Client: The target is an anti-sigma factor antagonist from the Bacteroidota/Chlorobiota group: MINITKESEKNIHIIKVEGDVDAASSIYLDKAISEALSLGQKRVLIDCNQLEYISSAGLGVFMSYIQDFENSDSRFVLFGLSDRVAGVFEILGLDQLLTIVKTKEEALIRVSNEI

The starting nanobody, numbered sequentially: QVQLQESGGGLVQPGGSLRLSCIASGRTSDIALMGWFRQVPGKERTFVSGIYLPRDRTYYVNSVKGRFTISRDRAKNTVYLQMNSLKPEDTAVYYCAAFDEDSTEPYWGQGTQVTVSS

Predicted complex (target, then binder):
């Protein structure tokens, strides 16, 4: 089961992901990120504190947007990954391609740094 | 079960080009992600480039952006890595990997050696 909620703090768009992101549920994460880009959001955080599981299909969603965010001069920061889920990102080298931090406070600093 | 077979490695001078191929066979319908990793002796295997098959979206580590291009031929179940402007630091064994959409453990090929030396 997946739950996606969206919040705004000043000029920062926050997408909270809860539960499991797999082949069946990845479309909801995909829609949330795609919508943020289409609306021109410049500072996007992904709150992963309640992300319990992610499959290759879910990881593919994040991979799909790496270049789009770079091309649009937008910031895209993930925070709150559990050790288990963070390990999955490391296997694919996504920790080197994405900005991933441990806490919301760090994420707010990273997303606010010069674009 | 998915089997991967790489080809196209070899010896090339700096600035040269190589094209790697990876043919996937077996139960390939559930593969969501394919990519290339490389390994230098004595170090861990590291990611190079990937393609998310449902949307044909590609991504690359920074050290190869602009020089390497990943692509696929859907009819042949084949993924390619076009490597241009090769540098000595690109020397490694290159492995093809395929990831089932419901798993994070990849299927691996046996690897193909790429050596960039003058």

Consultant: All structures and binding outcomes here are computed, not measured.

Client: What does F99L do in the binder's CDR3?

Consultant: The modelled interface is essentially unchanged, so the parent sequence stays. Phe99 rests against target Leu92, whereas leucine only grazes target Ser56 and Leu59. Binder Ser103 loses a hydrogen bond, but binder Pro106 meets target Ile91, perhaps compensating.

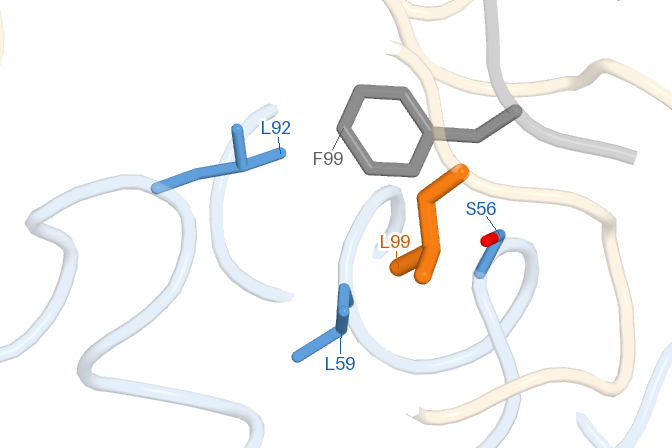
F99L beside target Ser56, Leu59 and Leu92, with the old side chain gray, the new orange and the target blue. In every panel, a dashed line is a polar contact in that particular model; the text goes by what most predictions agree on, which may be fewer bonds.

Client: And R55Y with Y59V, both in CDR2?

Consultant: The calculation has no preference, and neither is kept. Tyr55 replaces arginine's salt bridge to target Asp30 with a hydrogen bond. The smaller Val59 retains tyrosine's contacts with target Met63 and Leu97 but misses Ile66.

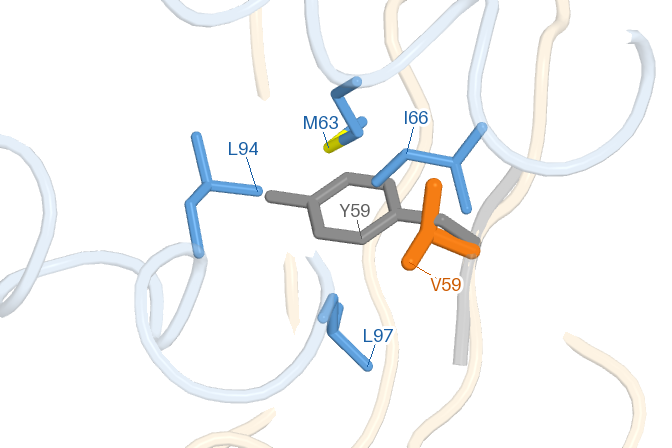
Y59V near target Met63, Ile66 and Leu97.

Client: What about Y59F alone?

Consultant: Again the modelled interface holds level. Phenylalanine touches only target Met63, giving up Ile66 and Leu97, so that extra packing seems dispensable. The parent sequence stands.

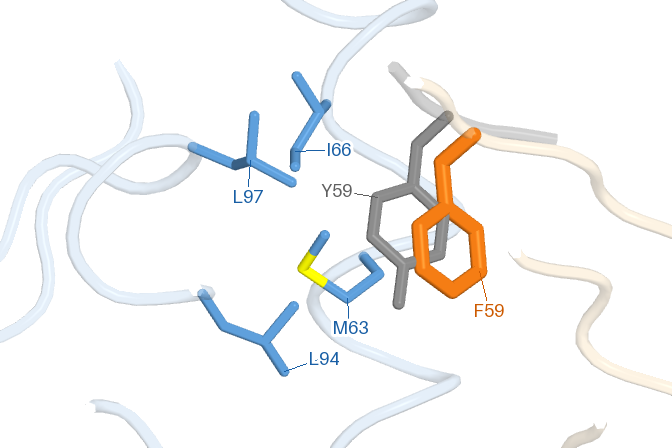
Y59F with target Met63, Ile66 and Leu97.

Client: Suppose Y59E comes with E101Q in CDR3?

Consultant: The pair is favored by the calculation and enters the parent sequence. Glu59 still lies against target Met63 and Ile66, though not Leu97. Gln101 sheds a charge while preserving glutamate's packing on target Ala23 and backbone hydrogen bonds to Ser55 and Ala57. These contacts don't explain the gain, and neither swap can be credited alone.

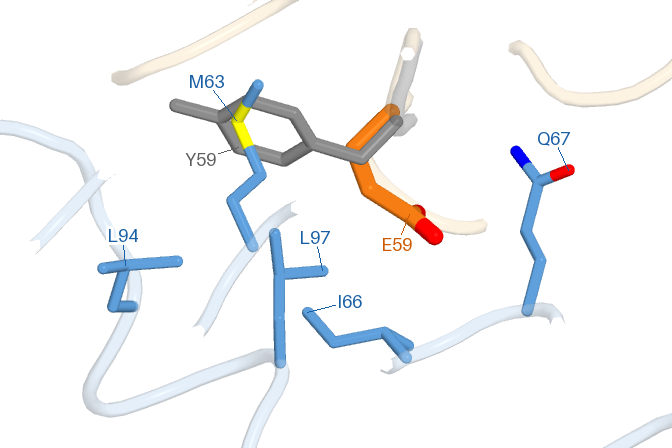
Y59E among target Met63, Ile66, Gln67 and Leu97.

Client: How do R57P in CDR2 and D102N in CDR3 fare?

Consultant: The modelled interface deteriorates sharply, leaving no reliable pose, and both are dropped. Arg57 lies against target Ser64, hydrogen-bonds to its backbone and forms a salt bridge with Asp68. Asp102 hydrogen-bonds to target Ala23 and Tyr53. Proline cannot supply arginine's charge, but either swap could be responsible.

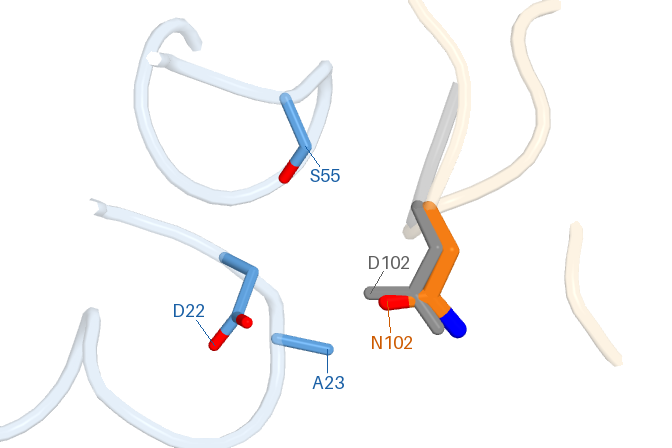
D102N near target Asp22, Ala23 and Ser55.

Client: And R57D by itself?

Consultant: It is strongly disfavored by the calculation, with no dependable pose, so Arg57 stays. Aspartate would put a negative charge near target Asp68, plausibly turning attraction into repulsion.

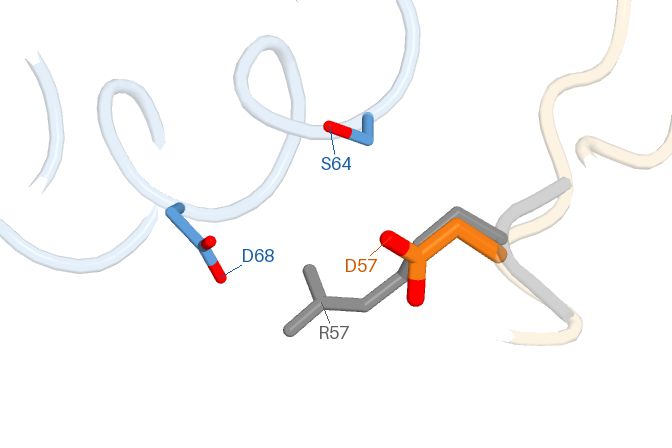
R57D beside target Ser64 and Asp68.

Client: What happens with T104L in CDR3?

Consultant: The modelled interface deteriorates, and threonine stays. Leucine adds target Ser56 to threonine's contacts with Ser55 and Val88, and binder Lys65 gains a salt bridge to target Glu70. However, binder Asp102 and Ser103 lose hydrogen bonds to the backbone of target Ala23 and Ser56, respectively. The extra bulk may displace the loop.

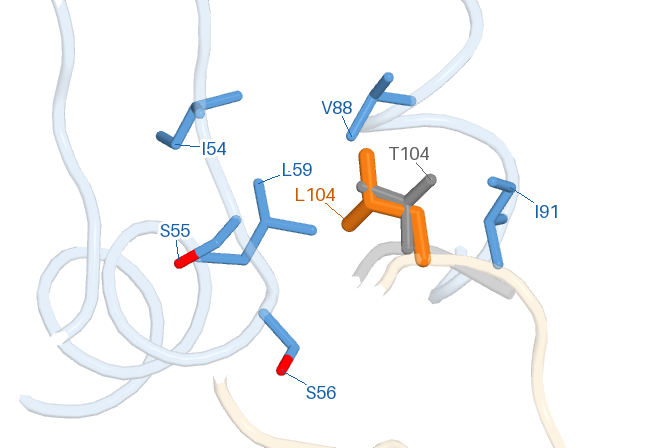
T104L with target Ser55, Ser56 and Val88.

Client: How about Y52M in CDR2 with S103T in CDR3?

Consultant: The calculation heavily disfavors them, and neither carries forward. No trustworthy pose emerges. In the parent sequence, Tyr52 covers target Gly60 and Ser103 makes backbone hydrogen bonds with target Ser56. Flexible methionine may replace a flat ring poorly, though this round cannot separate the swaps.

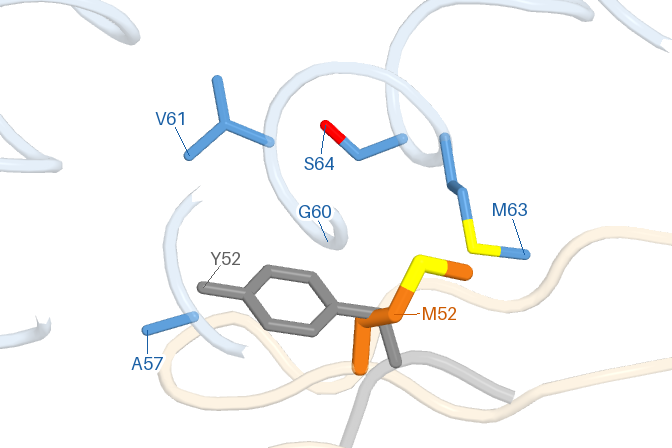
Y52M near target Gly60, Val61 and Ser64.

Client: What of F99Y and T104S, both in CDR3?

Consultant: They make little difference to the modelled interface and are left out. Tyr99 matches phenylalanine's current contacts with target Ser56, Ile91 and Leu92, as a similar ring might. Ser104, a methyl group smaller, keeps target Val88 but loses Ser55.

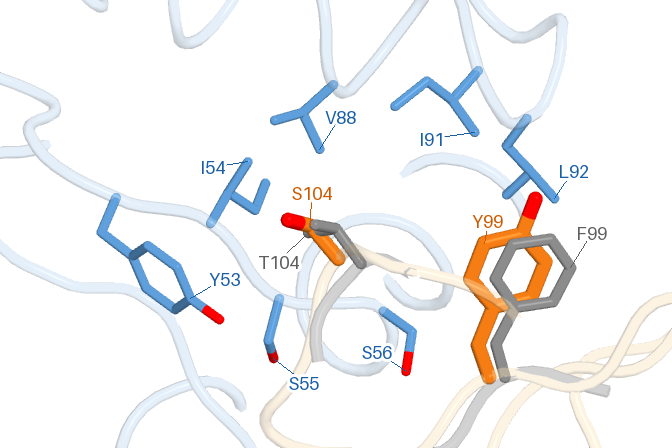
F99Y and T104S with target Ser55, Ser56, Val88, Ile91 and Leu92.

Client: And L33D in CDR1 together with S103A?

Consultant: Both are discarded, as the modelled interface deteriorates severely and no pose is convincing. Leu33 sits against target Ser56 and Leu92, where burying a charge is probably costly. Alanine retains the backbone that Ser103 uses to bond with target Ser56, but loses the hydroxyl and could also contribute.

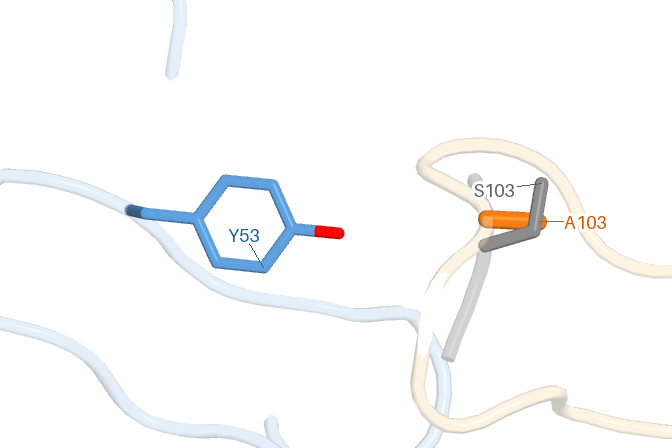
S103A beside target Tyr53.

Client: What does R55K with S103T give?

Consultant: The modelled interface improves greatly, and both join the parent sequence. Lys55 keeps arginine's salt bridge to target Asp30 and hydrogen bond to Tyr65, and adds a hydrogen bond to Ser64. Binder Tyr52 now reaches target Ser64 too. Thr103 preserves serine's backbone bonds with target Ser56. The new contacts point toward lysine, but neither swap is isolated. Since threonine is tolerated here, Y52M becomes the likelier cause of the earlier collapse.

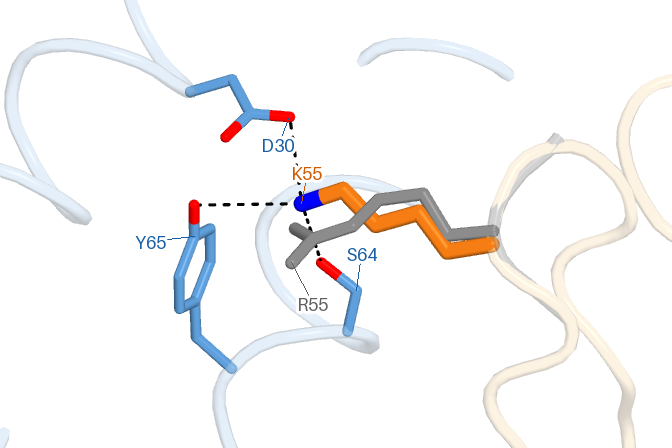
R55K with target Asp30, Ser64 and Tyr65.

Client: How does R57K compare?

Consultant: It is neither favored nor disfavored by the calculation, so arginine remains. Lysine loses the hydrogen bond to target Ser64's backbone but retains the packing there and the Asp68 salt bridge. Given the aspartate result, positive charge seems to be what matters.

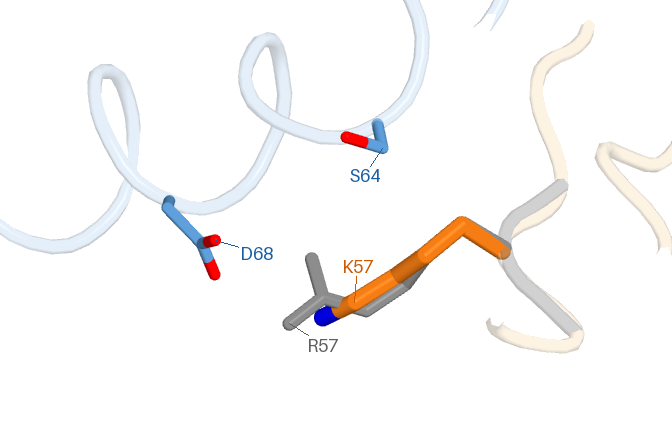
R57K near target Ser64 and Asp68.

Client: And Y52F?

Consultant: The modelled interface hardly shifts, and tyrosine stays. Phenylalanine still covers target Gly60, exchanging Ser64 for Val61, which suggests the hydroxyl is optional.

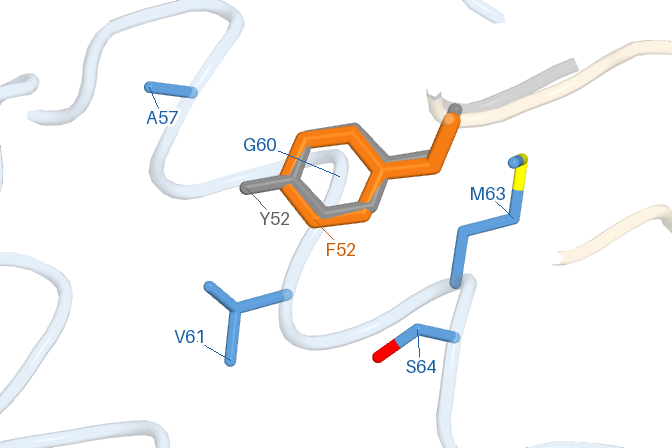
Y52F with target Gly60, Val61 and Ser64.

Client: What follows from D102M?

Consultant: It is strongly disfavored by the calculation and set aside, with no reliable pose. Asp102 bonds to target Tyr53 through its backbone, which methionine also has, so that contact doesn't explain the loss. Aspartate may help shape the loop.

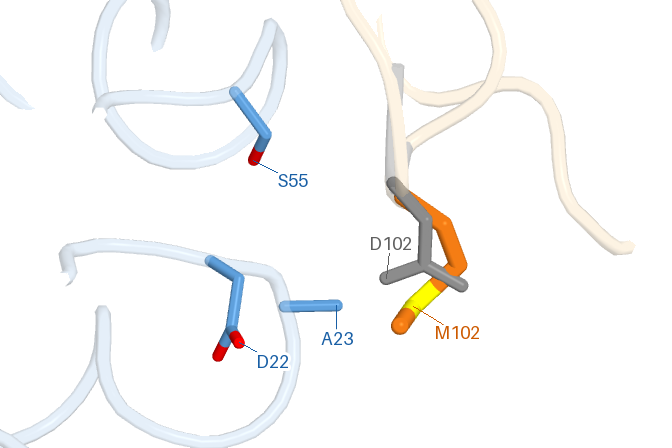
D102M beside target Asp22, Ala23 and Ser55.

Client: Take G50S in CDR2 with F99K.

Consultant: The modelled interface deteriorates drastically, without a credible pose, so the parent sequence is retained. Gly50 just brushes target Met63, and serine might crowd it. Lysine would bring a charge to Phe99's largely hydrophobic site at target Ile91 and Leu92. Either could do the damage.

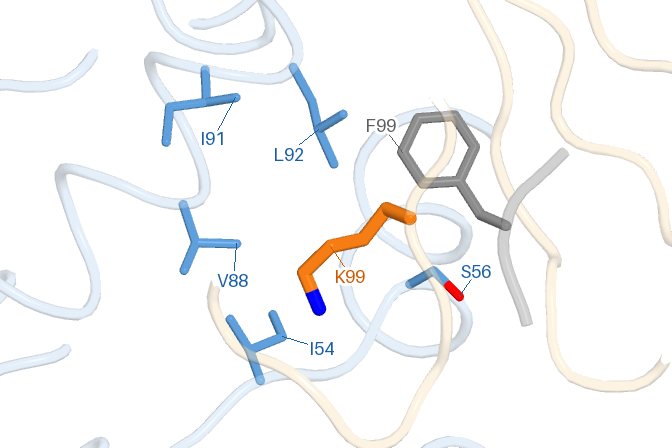
F99K near target Ser56, Ile91 and Leu92.

Client: Where does Y52T land?

Consultant: The calculation disfavors it, and Tyr52 remains. Threonine touches target Gly60 but not Ser64, and binder Lys55 loses its hydrogen bonds to target Ser64 and Tyr65. New links from binder Glu59 to target Gln67 and binder Lys65 to target Glu70 apparently don't compensate. A broad ring probably fills the space over glycine better.

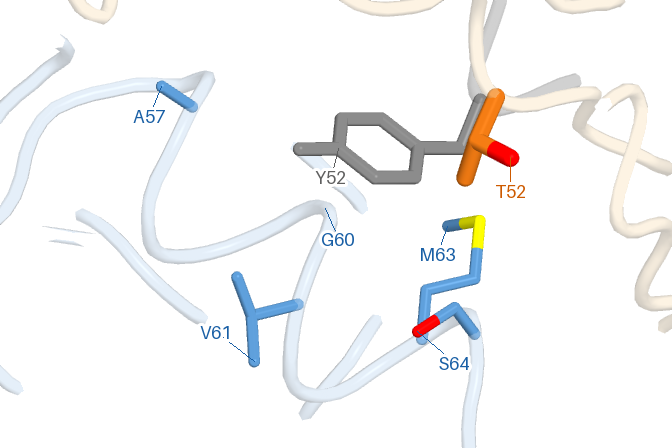
Y52T with target Gly60 and Ser64.

Client: What about L33I?

Consultant: With this swap the modelled interface improves, so it enters the parent sequence. Isoleucine keeps leucine's current contacts with target Ser56, Gly60 and Leu92 and loses Met63. The contacts alone don't explain the gain; its branching may fit more snugly.

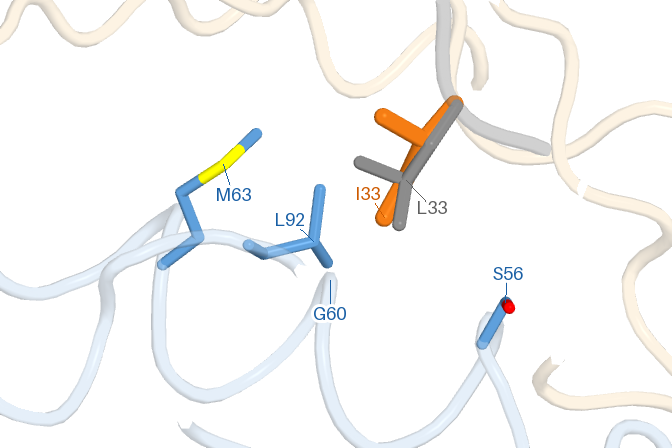
L33I among target Ser56, Gly60, Met63 and Leu92.

Client: And D102L?

Consultant: It is heavily disfavored by the calculation, and aspartate stays. The backbone bond to target Tyr53 survives, and binder Ala32, Ile33 and Tyr52 gain contacts with target Ser56, Leu59 and Ala57, respectively. But the binder's framework loses packing: Phe37 from target Ile91, and Phe47 from target Leu92 and Gly93. A hydrophobic residue at 102 may unsettle the loop and shift the whole nanobody.

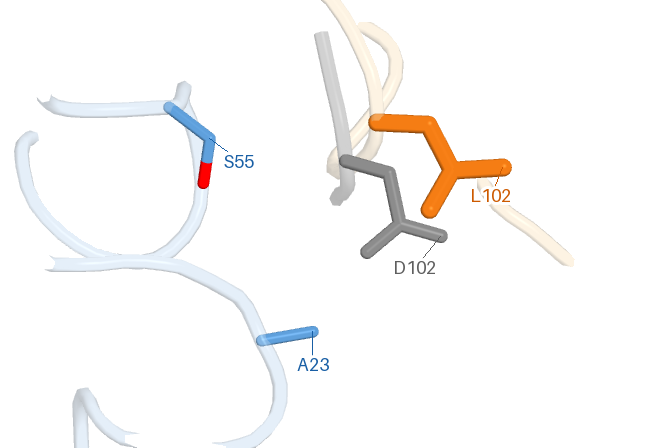
D102L beside target Ala23 and Ser55.

Client: Which design comes out best overall?

Consultant: The one carrying L33I, R55K, Y59E, E101Q and S103T, strongly favored over the start and with a confidently predicted interface: QVQLQESGGGLVQPGGSLRLSCIASGRTSDIAIMGWFRQVPGKERTFVSGIYLPKDRTEYVNSVKGRFTISRDRAKNTVYLQMNSLKPEDTAVYYCAAFDQDTTEPYWGQGTQVTVSS

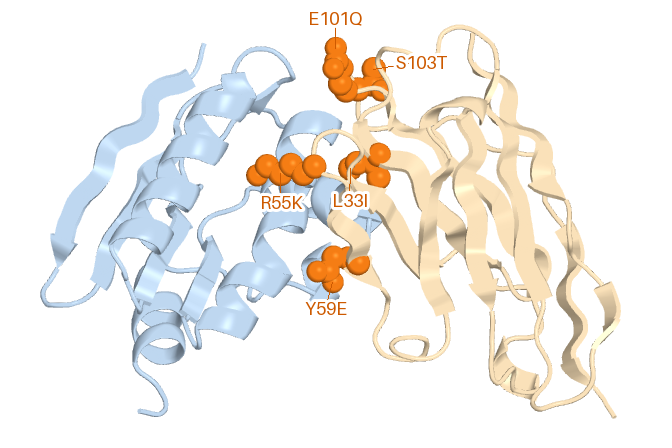
The final complex, with the target pale blue, the binder pale orange and side chains that differ from the start as orange spheres.

Client: So what does this target want from a binder?

Consultant: The predictions favor hydrophobic cover for the target's helical surface around Gly60, Ile91 and Leu92. The binder supplies it through Ile33, framework Phe37 and Phe47, an aromatic ring at 52, and Phe99, where tyrosine or leucine also appears tolerated.

They favor lysine or arginine at binder 57, facing target Asp68, and a partner for target Asp30 at binder 55, with lysine in the best design. Binder 59 is permissive, ending as glutamate against target Met63 and Ile66. In CDR3, binder residues 101 to 103 make backbone hydrogen bonds to target Tyr53 and Ser55 through Ala57, and the predictions favor keeping Asp102 and a small residue at 104.

In the binder, they disfavor negative charge at 57, hydrophobic replacements at 102, leucine at 104 and losing the ring at 52. Charges at 33 and 99 also look risky, though each appears only alongside another swap.